Biochemist: The target is a Bet v I/Major latex protein domain-containing protein from Spirodela intermedia, and the binder is a 94-residue minibinder.

Target sequence: MGKKGKMEVEVEVKSSAERFWSAIAESTELFPKALPQQFKSIRTLEGDGKSPGSLRLIQYAPGTPVVTFTKERIETMDEAGKTVSYSVVGGEMASFYSTFKATLRVAAAKKDDEEEEGALVTWAVEYEEKAPHEALDPALFTHAAAQTFRELDAYLLKN

Starting design: GVRIRFTDDDGNIVYSADDGEYSPDSDNYLEKKFKELMAQVKHYKRLVKVSPSKEYRRIFRLVKRRARYFIRIVAPKSGLRKRFLKQYRRVLRQ

Structure prediction before any mutation:
Amino acid sequence: MGKKGKMEVEVEVKSSAERFWSAIAESTELFPKALPQQFKSIRTLEGDGKSPGSLRLIQYAPGTPVVTFTKERIETMDEAGKTVSYSVVGGEMASFYSTFKATLRVAAAKKDDEEEEGALVTWAVEYEEKAPHEALDPALFTHAAAQTFRELDAYLLKN
Amino acid sequence: GVRIRFTDDDGNIVYSADDGEYSPDSDNYLEKKFKELMAQVKHYKRLVKVSPSKEYRRIFRLVKRRARYFIRIVAPKSGLRKRFLKQYRRVLRQ
Repeated sequence: MGKKGKMEVEVEVKSSAERFWSAIAESTELFPKALPQQFKSIRTLEGDGKSPGSLRLIQYAPGTPVVTFTKERIETMDEAGKTVSYSVVGGEMASFYSTFKATLRVAAAKKDDEEEEGALVTWAVEYEEKAPHEALDPALFTHAAAQTFRELDAYLLKN
Repeated sequence: GVRIRFTDDDGNIVYSADDGEYSPDSDNYLEKKFKELMAQVKHYKRLVKVSPSKEYRRIFRLVKRRARYFIRIVAPKSGLRKRFLKQYRRVLRQ
């Protein structure tokens, strides 16, 4: 009997919602170039890599702490709402979770009175563990995700 | 800033972090999760010893890497970090 739970990460970024979302939408090509210390490669295995039903293989760079690779299936894609959801269906995580569904949303955020740009990035996960004793703590993933979003924002601000 | 929230099956917030500040309830959550992680380290350490295989060695390396990440990144308060690191080293020596 595995535990169910939810977790949420919110990251305030300085890039506009449009620019940050564009980077997410192009992550297959962008992330290994922009974040090479985290992503070795991302390849589309099935579909176009963006539409529901697409399957992607993410190979993480050596020394990343949590997993060595994942397979992600795109569940929903809402370009107008800048929201994508996906399930992790392969890699070490599939050994520890019966379900791991993430939703990533980018929304425009007004943080400063005079600043027009900025975004709030929300990464929310619903999960069910296969076995509590063998469970991998999802806190590892939320902190890793937050780091990825902060580093992506830093990249976009320089480029 | 960064805000992290975990919610259990009953809807209770069991962990929260806000730009490096943690709620008091987060210490209980972190200690529980660290205990589970040490059980995994101990389990795979034993499997590698008594039934060696490439797969068990790979998983053992992974759970050790996860333990170090948890200590360094997830539990950043110096008191918890030092205590967790001491416990981790003790598990590895057994």

How does the design sit on the target?

Structural biologist: All the structures and binding outcomes here are computed by a model, not measured. The binder's first strand pairs with a target strand, making backbone hydrogen bonds to target K6, E8, E10 and E12, while binder R3 forms a salt bridge with target E10. Binder V2, I4 and F6 rest between that strand and a target helix. The binder's second helix lays Y69, F70, I73 and V74 over the patch around target L140 and H143, and its first helix reaches target D137 through Y29 and K33. This design is our initial template, and any mutant that improves on the template replaces it.

Biochemist: What does R65P do in the binder's second helix?

Structural biologist: It is neither a better nor a poorer predicted binder. The arginine hydrogen bonds to the backbone of T64 in a target loop, whereas proline keeps no consistent contact. Proline can also strain a helix, yet no cost shows, which suggests that this hydrogen bond adds little in the starting design.

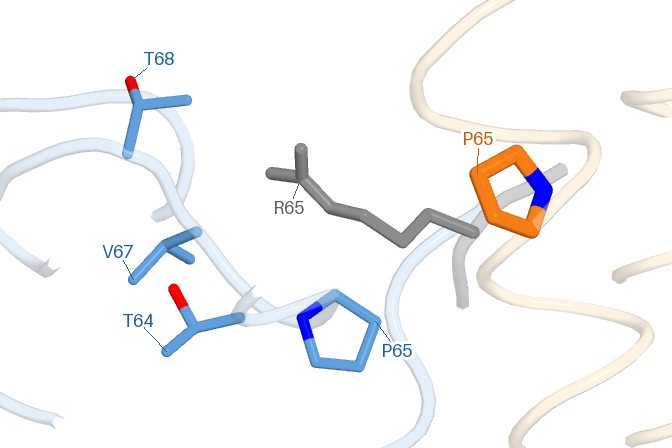
Binder substitution R65P near target T64, P65, V67 and T68, with the old side chain in gray, the new one in orange and target residues in blue. Here and below, any dashes link polar atoms that lie close in one sampled model; the text counts only contacts that most of the models share.

Biochemist: And R65K at the same position?

Structural biologist: Predicted binding stays about level. Lysine, also long and positively charged, preserves the hydrogen bond to the target T64 backbone and adds packing against target P65. The extra contact brings no clear benefit, so the template keeps its arginine.

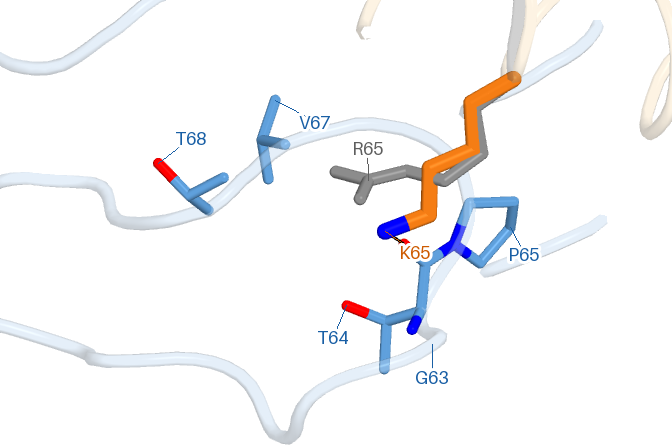
Binder substitution R65K beside target G63, T64, P65, V67 and T68.

Biochemist: How does Y29T fare in the first helix?

Structural biologist: That mutant is a poorer predicted binder. Binder Y29 hydrogen bonds to target D137, and with threonine the binder cannot be placed reliably, so there are no new contacts to describe. Threonine has a hydroxyl too, but it probably sits too close to the backbone to span the same gap.

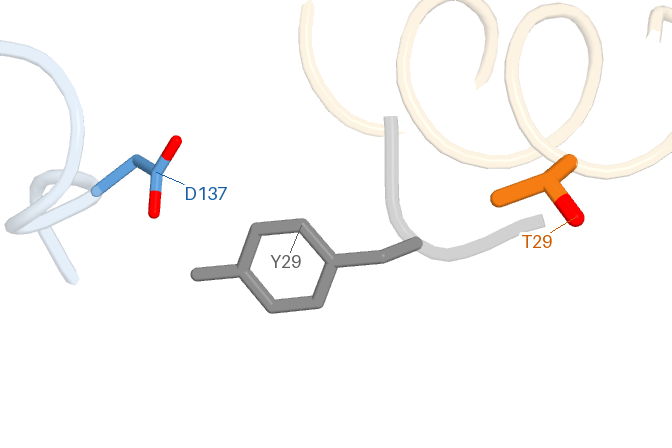
Binder substitution Y29T with target D137, the mutant overlaid on the template's pose.

Biochemist: What about I4D, in the first strand?

Structural biologist: I4D makes a poorer predicted binder, again with an uncertain pose. The isoleucine nestles against target V9, T142 and H143, bridging the target's strand and helix. Aspartate would bring a charge into that largely nonpolar space and is less suited to a strand, either of which could explain the loss.

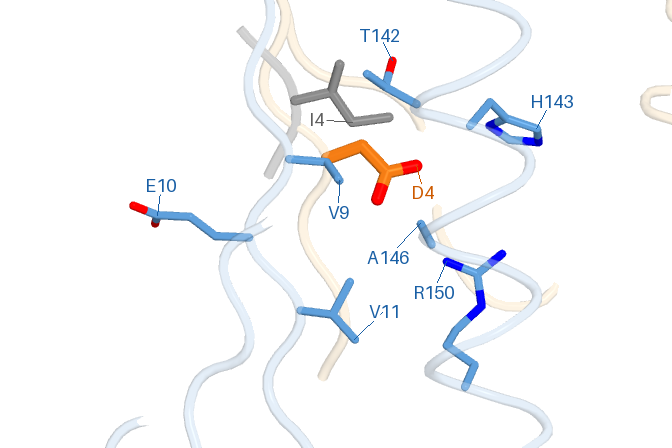
Binder substitution I4D among target V9, E10, V11, T142, H143, A146 and R150.

Biochemist: What happens with Y29H?

Structural biologist: The result is a poorer predicted binder than the template, and no dependable pose emerges. Histidine is aromatic and can donate a hydrogen bond, but it is shorter than tyrosine. Taken with the threonine result, this suggests that binder position 29 needs tyrosine's reach to meet target D137.

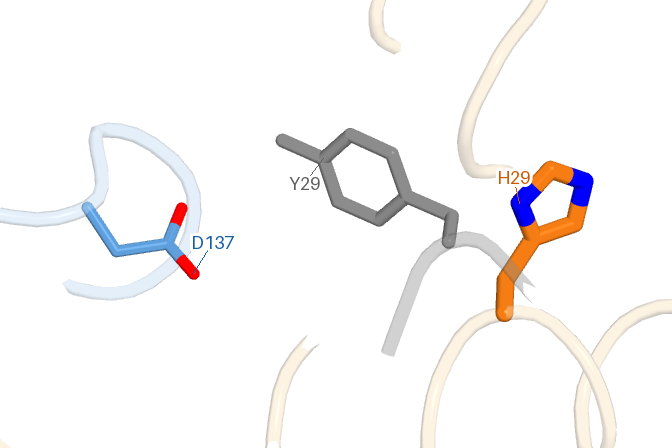
Binder substitution Y29H next to target D137.

Biochemist: How does D9S compare, in the loop after the first strand?

Structural biologist: It is an essentially equivalent predicted binder. Binder D9 lies against target K4 and hydrogen bonds to its backbone, while serine keeps only the packing. Neither that bond nor the negative charge appears to matter much here.

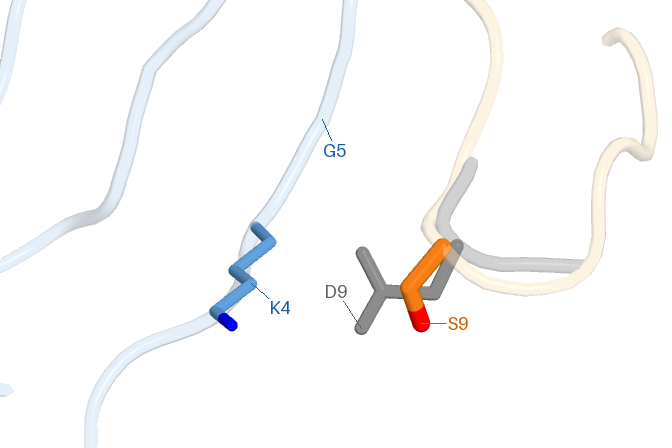
Binder substitution D9S beside target K4 and G5.

Biochemist: What does F6I do in the first strand?

Structural biologist: It gives a far better predicted binder and becomes the template. Phenylalanine touches target M7, P138, A139 and T142, whereas isoleucine holds on to just P138 and A139. Elsewhere, binder Y15 gains packing on target A139, binder R65 on target G63 and binder R66 on target V66, though binder Y69 loses its contact with V66.

A smaller side chain that favors strands may let the whole binder settle more snugly than the bulky ring allows. That is an inference, but the length of a residue's contact list is evidently a poor guide to its worth.

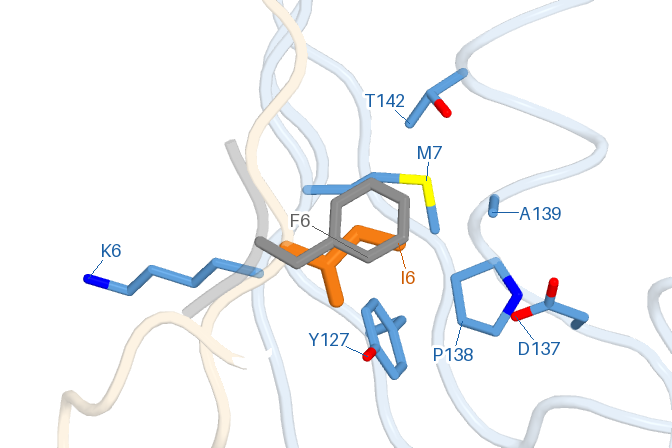
Binder substitution F6I surrounded by target K6, M7, Y127, D137, P138, A139 and T142.

Biochemist: And L37Y, in the first helix?

Structural biologist: Compared with the new template, it is a poorer predicted binder. The leucine has no persistent target contact, while tyrosine reaches target D137, packing on it and hydrogen bonding to its backbone. Binder K33 also gains a salt bridge with D137, and binder I6 and Y15 add packing on the target helix.

Across the interface, however, binder R65 loses its packing on target G63, and binder R66 loses a hydrogen bond to the target V66 backbone. The larger ring may tip the binder away from that loop, although the contacts alone do not settle why the losses prevail.

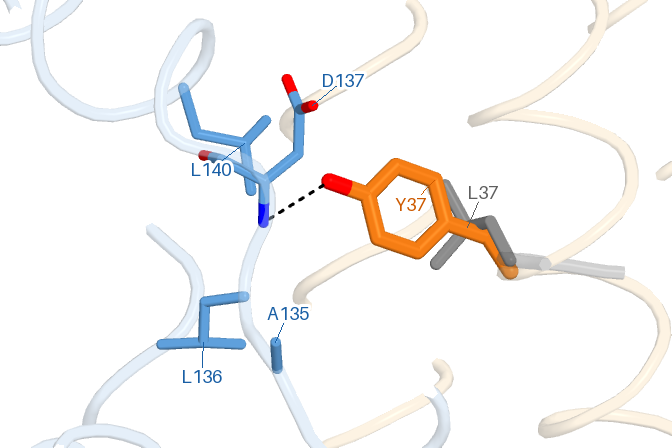
Binder substitution L37Y near target A135, L136, D137 and L140.

Biochemist: What comes of Y69F in the second helix?

Structural biologist: The mutant is a comparable predicted binder, and the template stands. Tyrosine lies against target P65, L140 and H143 and hydrogen bonds to the backbone of target A144. Phenylalanine gives up that bond but retains the packing and extends it to target V66 and A144. The ring seems to do most of the work, or else the added packing offsets the missing hydroxyl.

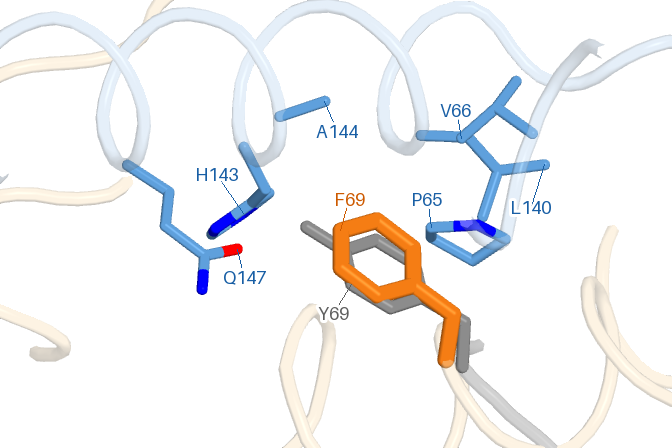
Binder substitution Y69F among target P65, V66, L140, H143, A144 and Q147.

Biochemist: How does K33H turn out in the first helix?

Structural biologist: This is a better predicted binder, so the template now carries F6I+K33H. Lysine merely leans on target D137, while histidine both packs and forms a hydrogen bond there. Nearby, binder Y29 gains packing on target A139 and a hydrogen bond to its backbone. A compact, less flexible donor plausibly suits this aspartate better than a long charged chain, and may help seat the tyrosine as well.

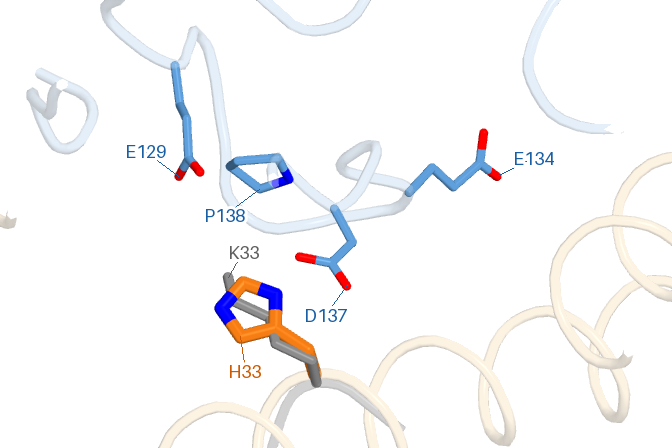
Binder substitution K33H near target E129, E134, D137 and P138.

Biochemist: What is the effect of F70P in the second helix?

Structural biologist: A far poorer predicted binder results. Phenylalanine covers target D137 and L140, and proline touches only L140. Binder L62 and R65 pick up contacts around target V67, but binder Y29 and V74 each lose an interaction with target A139, and binder R65 no longer packs on target G63. Removing a broad ring and a helical backbone hydrogen bond together probably unsettles the middle of the interface, though this mutant cannot separate the two effects.

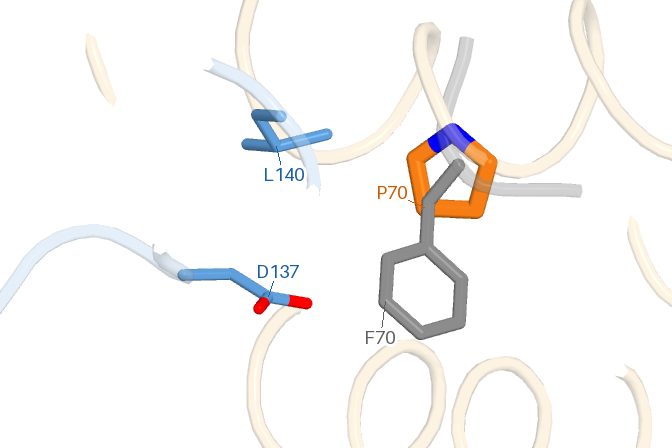
Binder substitution F70P against target D137 and L140.

Biochemist: And L62Q, earlier in that helix?

Structural biologist: Here the mutant is a much poorer predicted binder, and it sits differently on the target. The leucine only grazes target T64, P65, V66, T68 and E92, while glutamine ends up brushing target H133 and E134. Binder R66 finds a hydrogen bond to the target A135 backbone, but binder Y29 loses its hold on target D137 and its hydrogen bond to A139. Such light contacts hardly explain so large a drop. The leucine may help position the helix in a way that polar glutamine cannot.

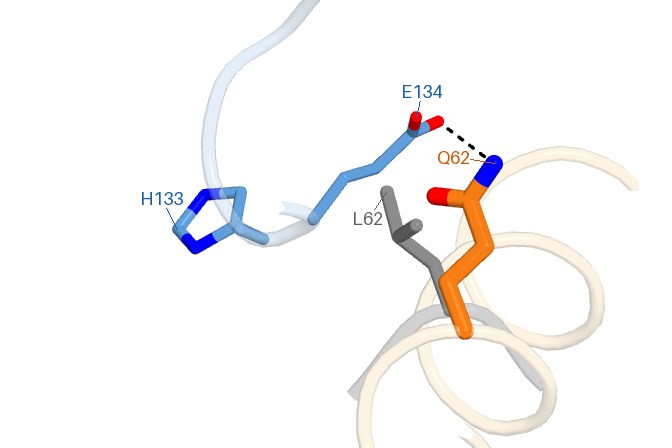
Binder substitution L62Q with target H133 and E134, the template overlaid on the mutant's pose.

Biochemist: What does D9E do in the loop?

Structural biologist: As a predicted binder, it is on a par with the template. Both residues pack on target K4 and pair with it backbone to backbone. Glutamate adds a further hydrogen bond to that backbone, and binder R3 gains packing on target E10. As with serine, the side chain at this edge seems to make little difference.

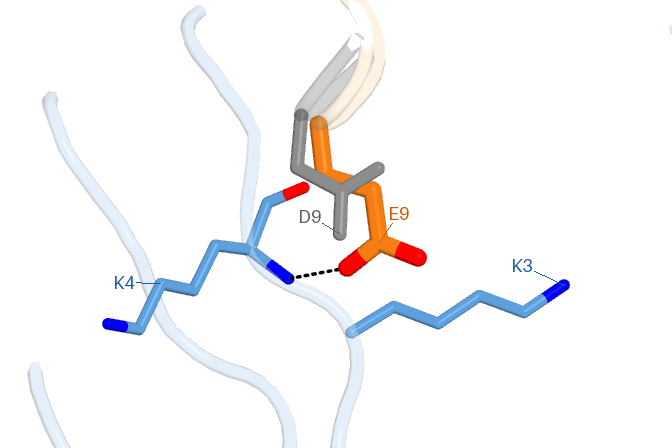
Binder substitution D9E beside target K3 and K4.

Biochemist: How does R65V fare?

Structural biologist: Valine makes it a poorer predicted binder. In the current template, binder R65 packs on target G63 and P65 and hydrogen bonds to the G63 backbone, and valine retains only the P65 contact. Proline's loss of contact is harmless in the starting design, so the arginine may count for more now that it engages G63. Since the templates differ, that reading remains tentative.

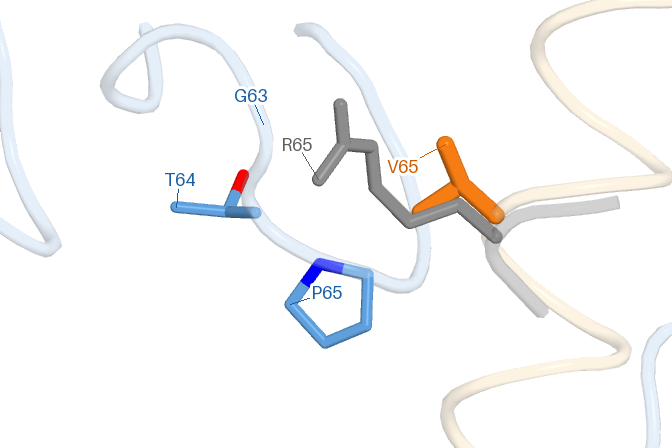
Binder substitution R65V next to target G63, T64 and P65.

Biochemist: What about K32N in the first helix?

Structural biologist: It comes out as a poorer predicted binder. Binder K32 sits close to target K3, another positive charge, and asparagine makes no lasting target contact. Removing that repulsion might be expected to help, so the contacts do not account for the result. Asparagine's weaker preference for helices is one possible cause.

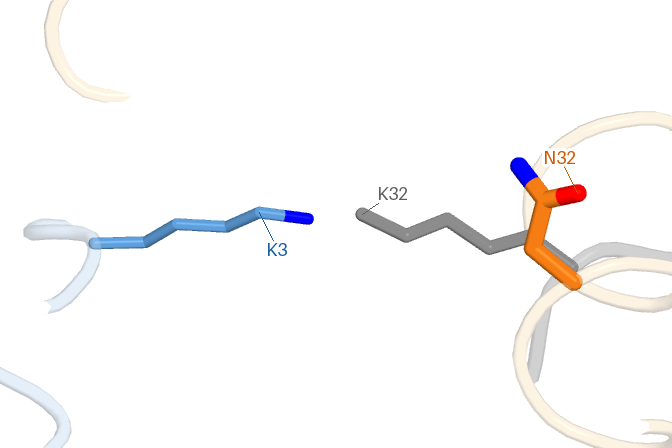
Binder substitution K32N near target K3.

Biochemist: And V74F in the second helix?

Structural biologist: That substitution yields a far poorer predicted binder. Valine fits against target A139, L140 and H143, while phenylalanine has no stable contact with the target. Binder Y29 also loses its interactions with target A139, and binder R66 comes off target L140. The ring is probably too large for the valine's niche and disturbs the packing around it.

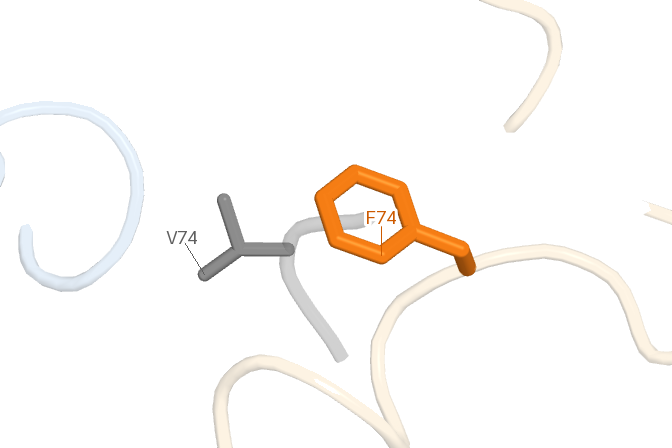
Binder substitution V74F, with the template overlaid on the mutant's pose and no target residue close enough to be drawn.

Biochemist: Which design comes out best overall?

Structural biologist: The one carrying F6I+K33H, a far better predicted binder than the starting design, with a confidently modelled interface.

Final design: GVRIRITDDDGNIVYSADDGEYSPDSDNYLEKHFKELMAQVKHYKRLVKVSPSKEYRRIFRLVKRRARYFIRIVAPKSGLRKRFLKQYRRVLRQ

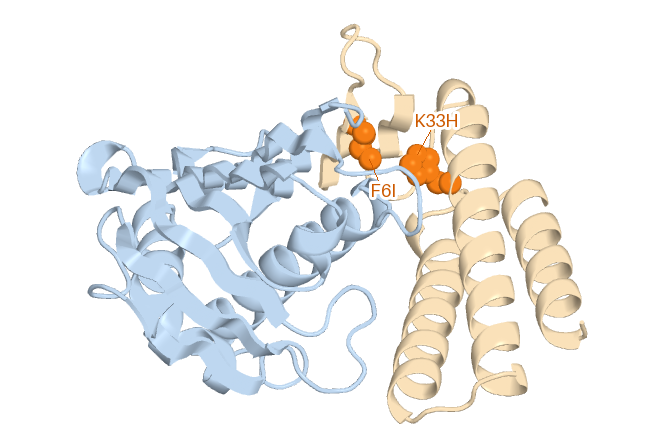
The whole final complex, with the target in pale blue, the binder in pale orange and the side chains that differ from the start as orange spheres.

Biochemist: So what does this target want from a binder?

Structural biologist: The predictions favor a binder strand paired along the target's strand, with branched nonpolar side chains at binder positions 4 and 6 facing the target helix. Over target A139, L140 and H143, they favor a small valine at binder position 74, flanked by phenylalanine at 70 and either tyrosine or phenylalanine at 69. Target D137 is best served by hydrogen bond donors of suitable reach, tyrosine at binder position 29 and histidine at 33.

Binder position 9 tolerates variation, whereas L62, K32 and, in the final design, R65 are worth keeping. The predictions argue against aspartate at binder position 4, shorter residues at 29, proline at 70, glutamine at 62 and bulky rings at 6, 37 or 74, even where a ring offers more contacts.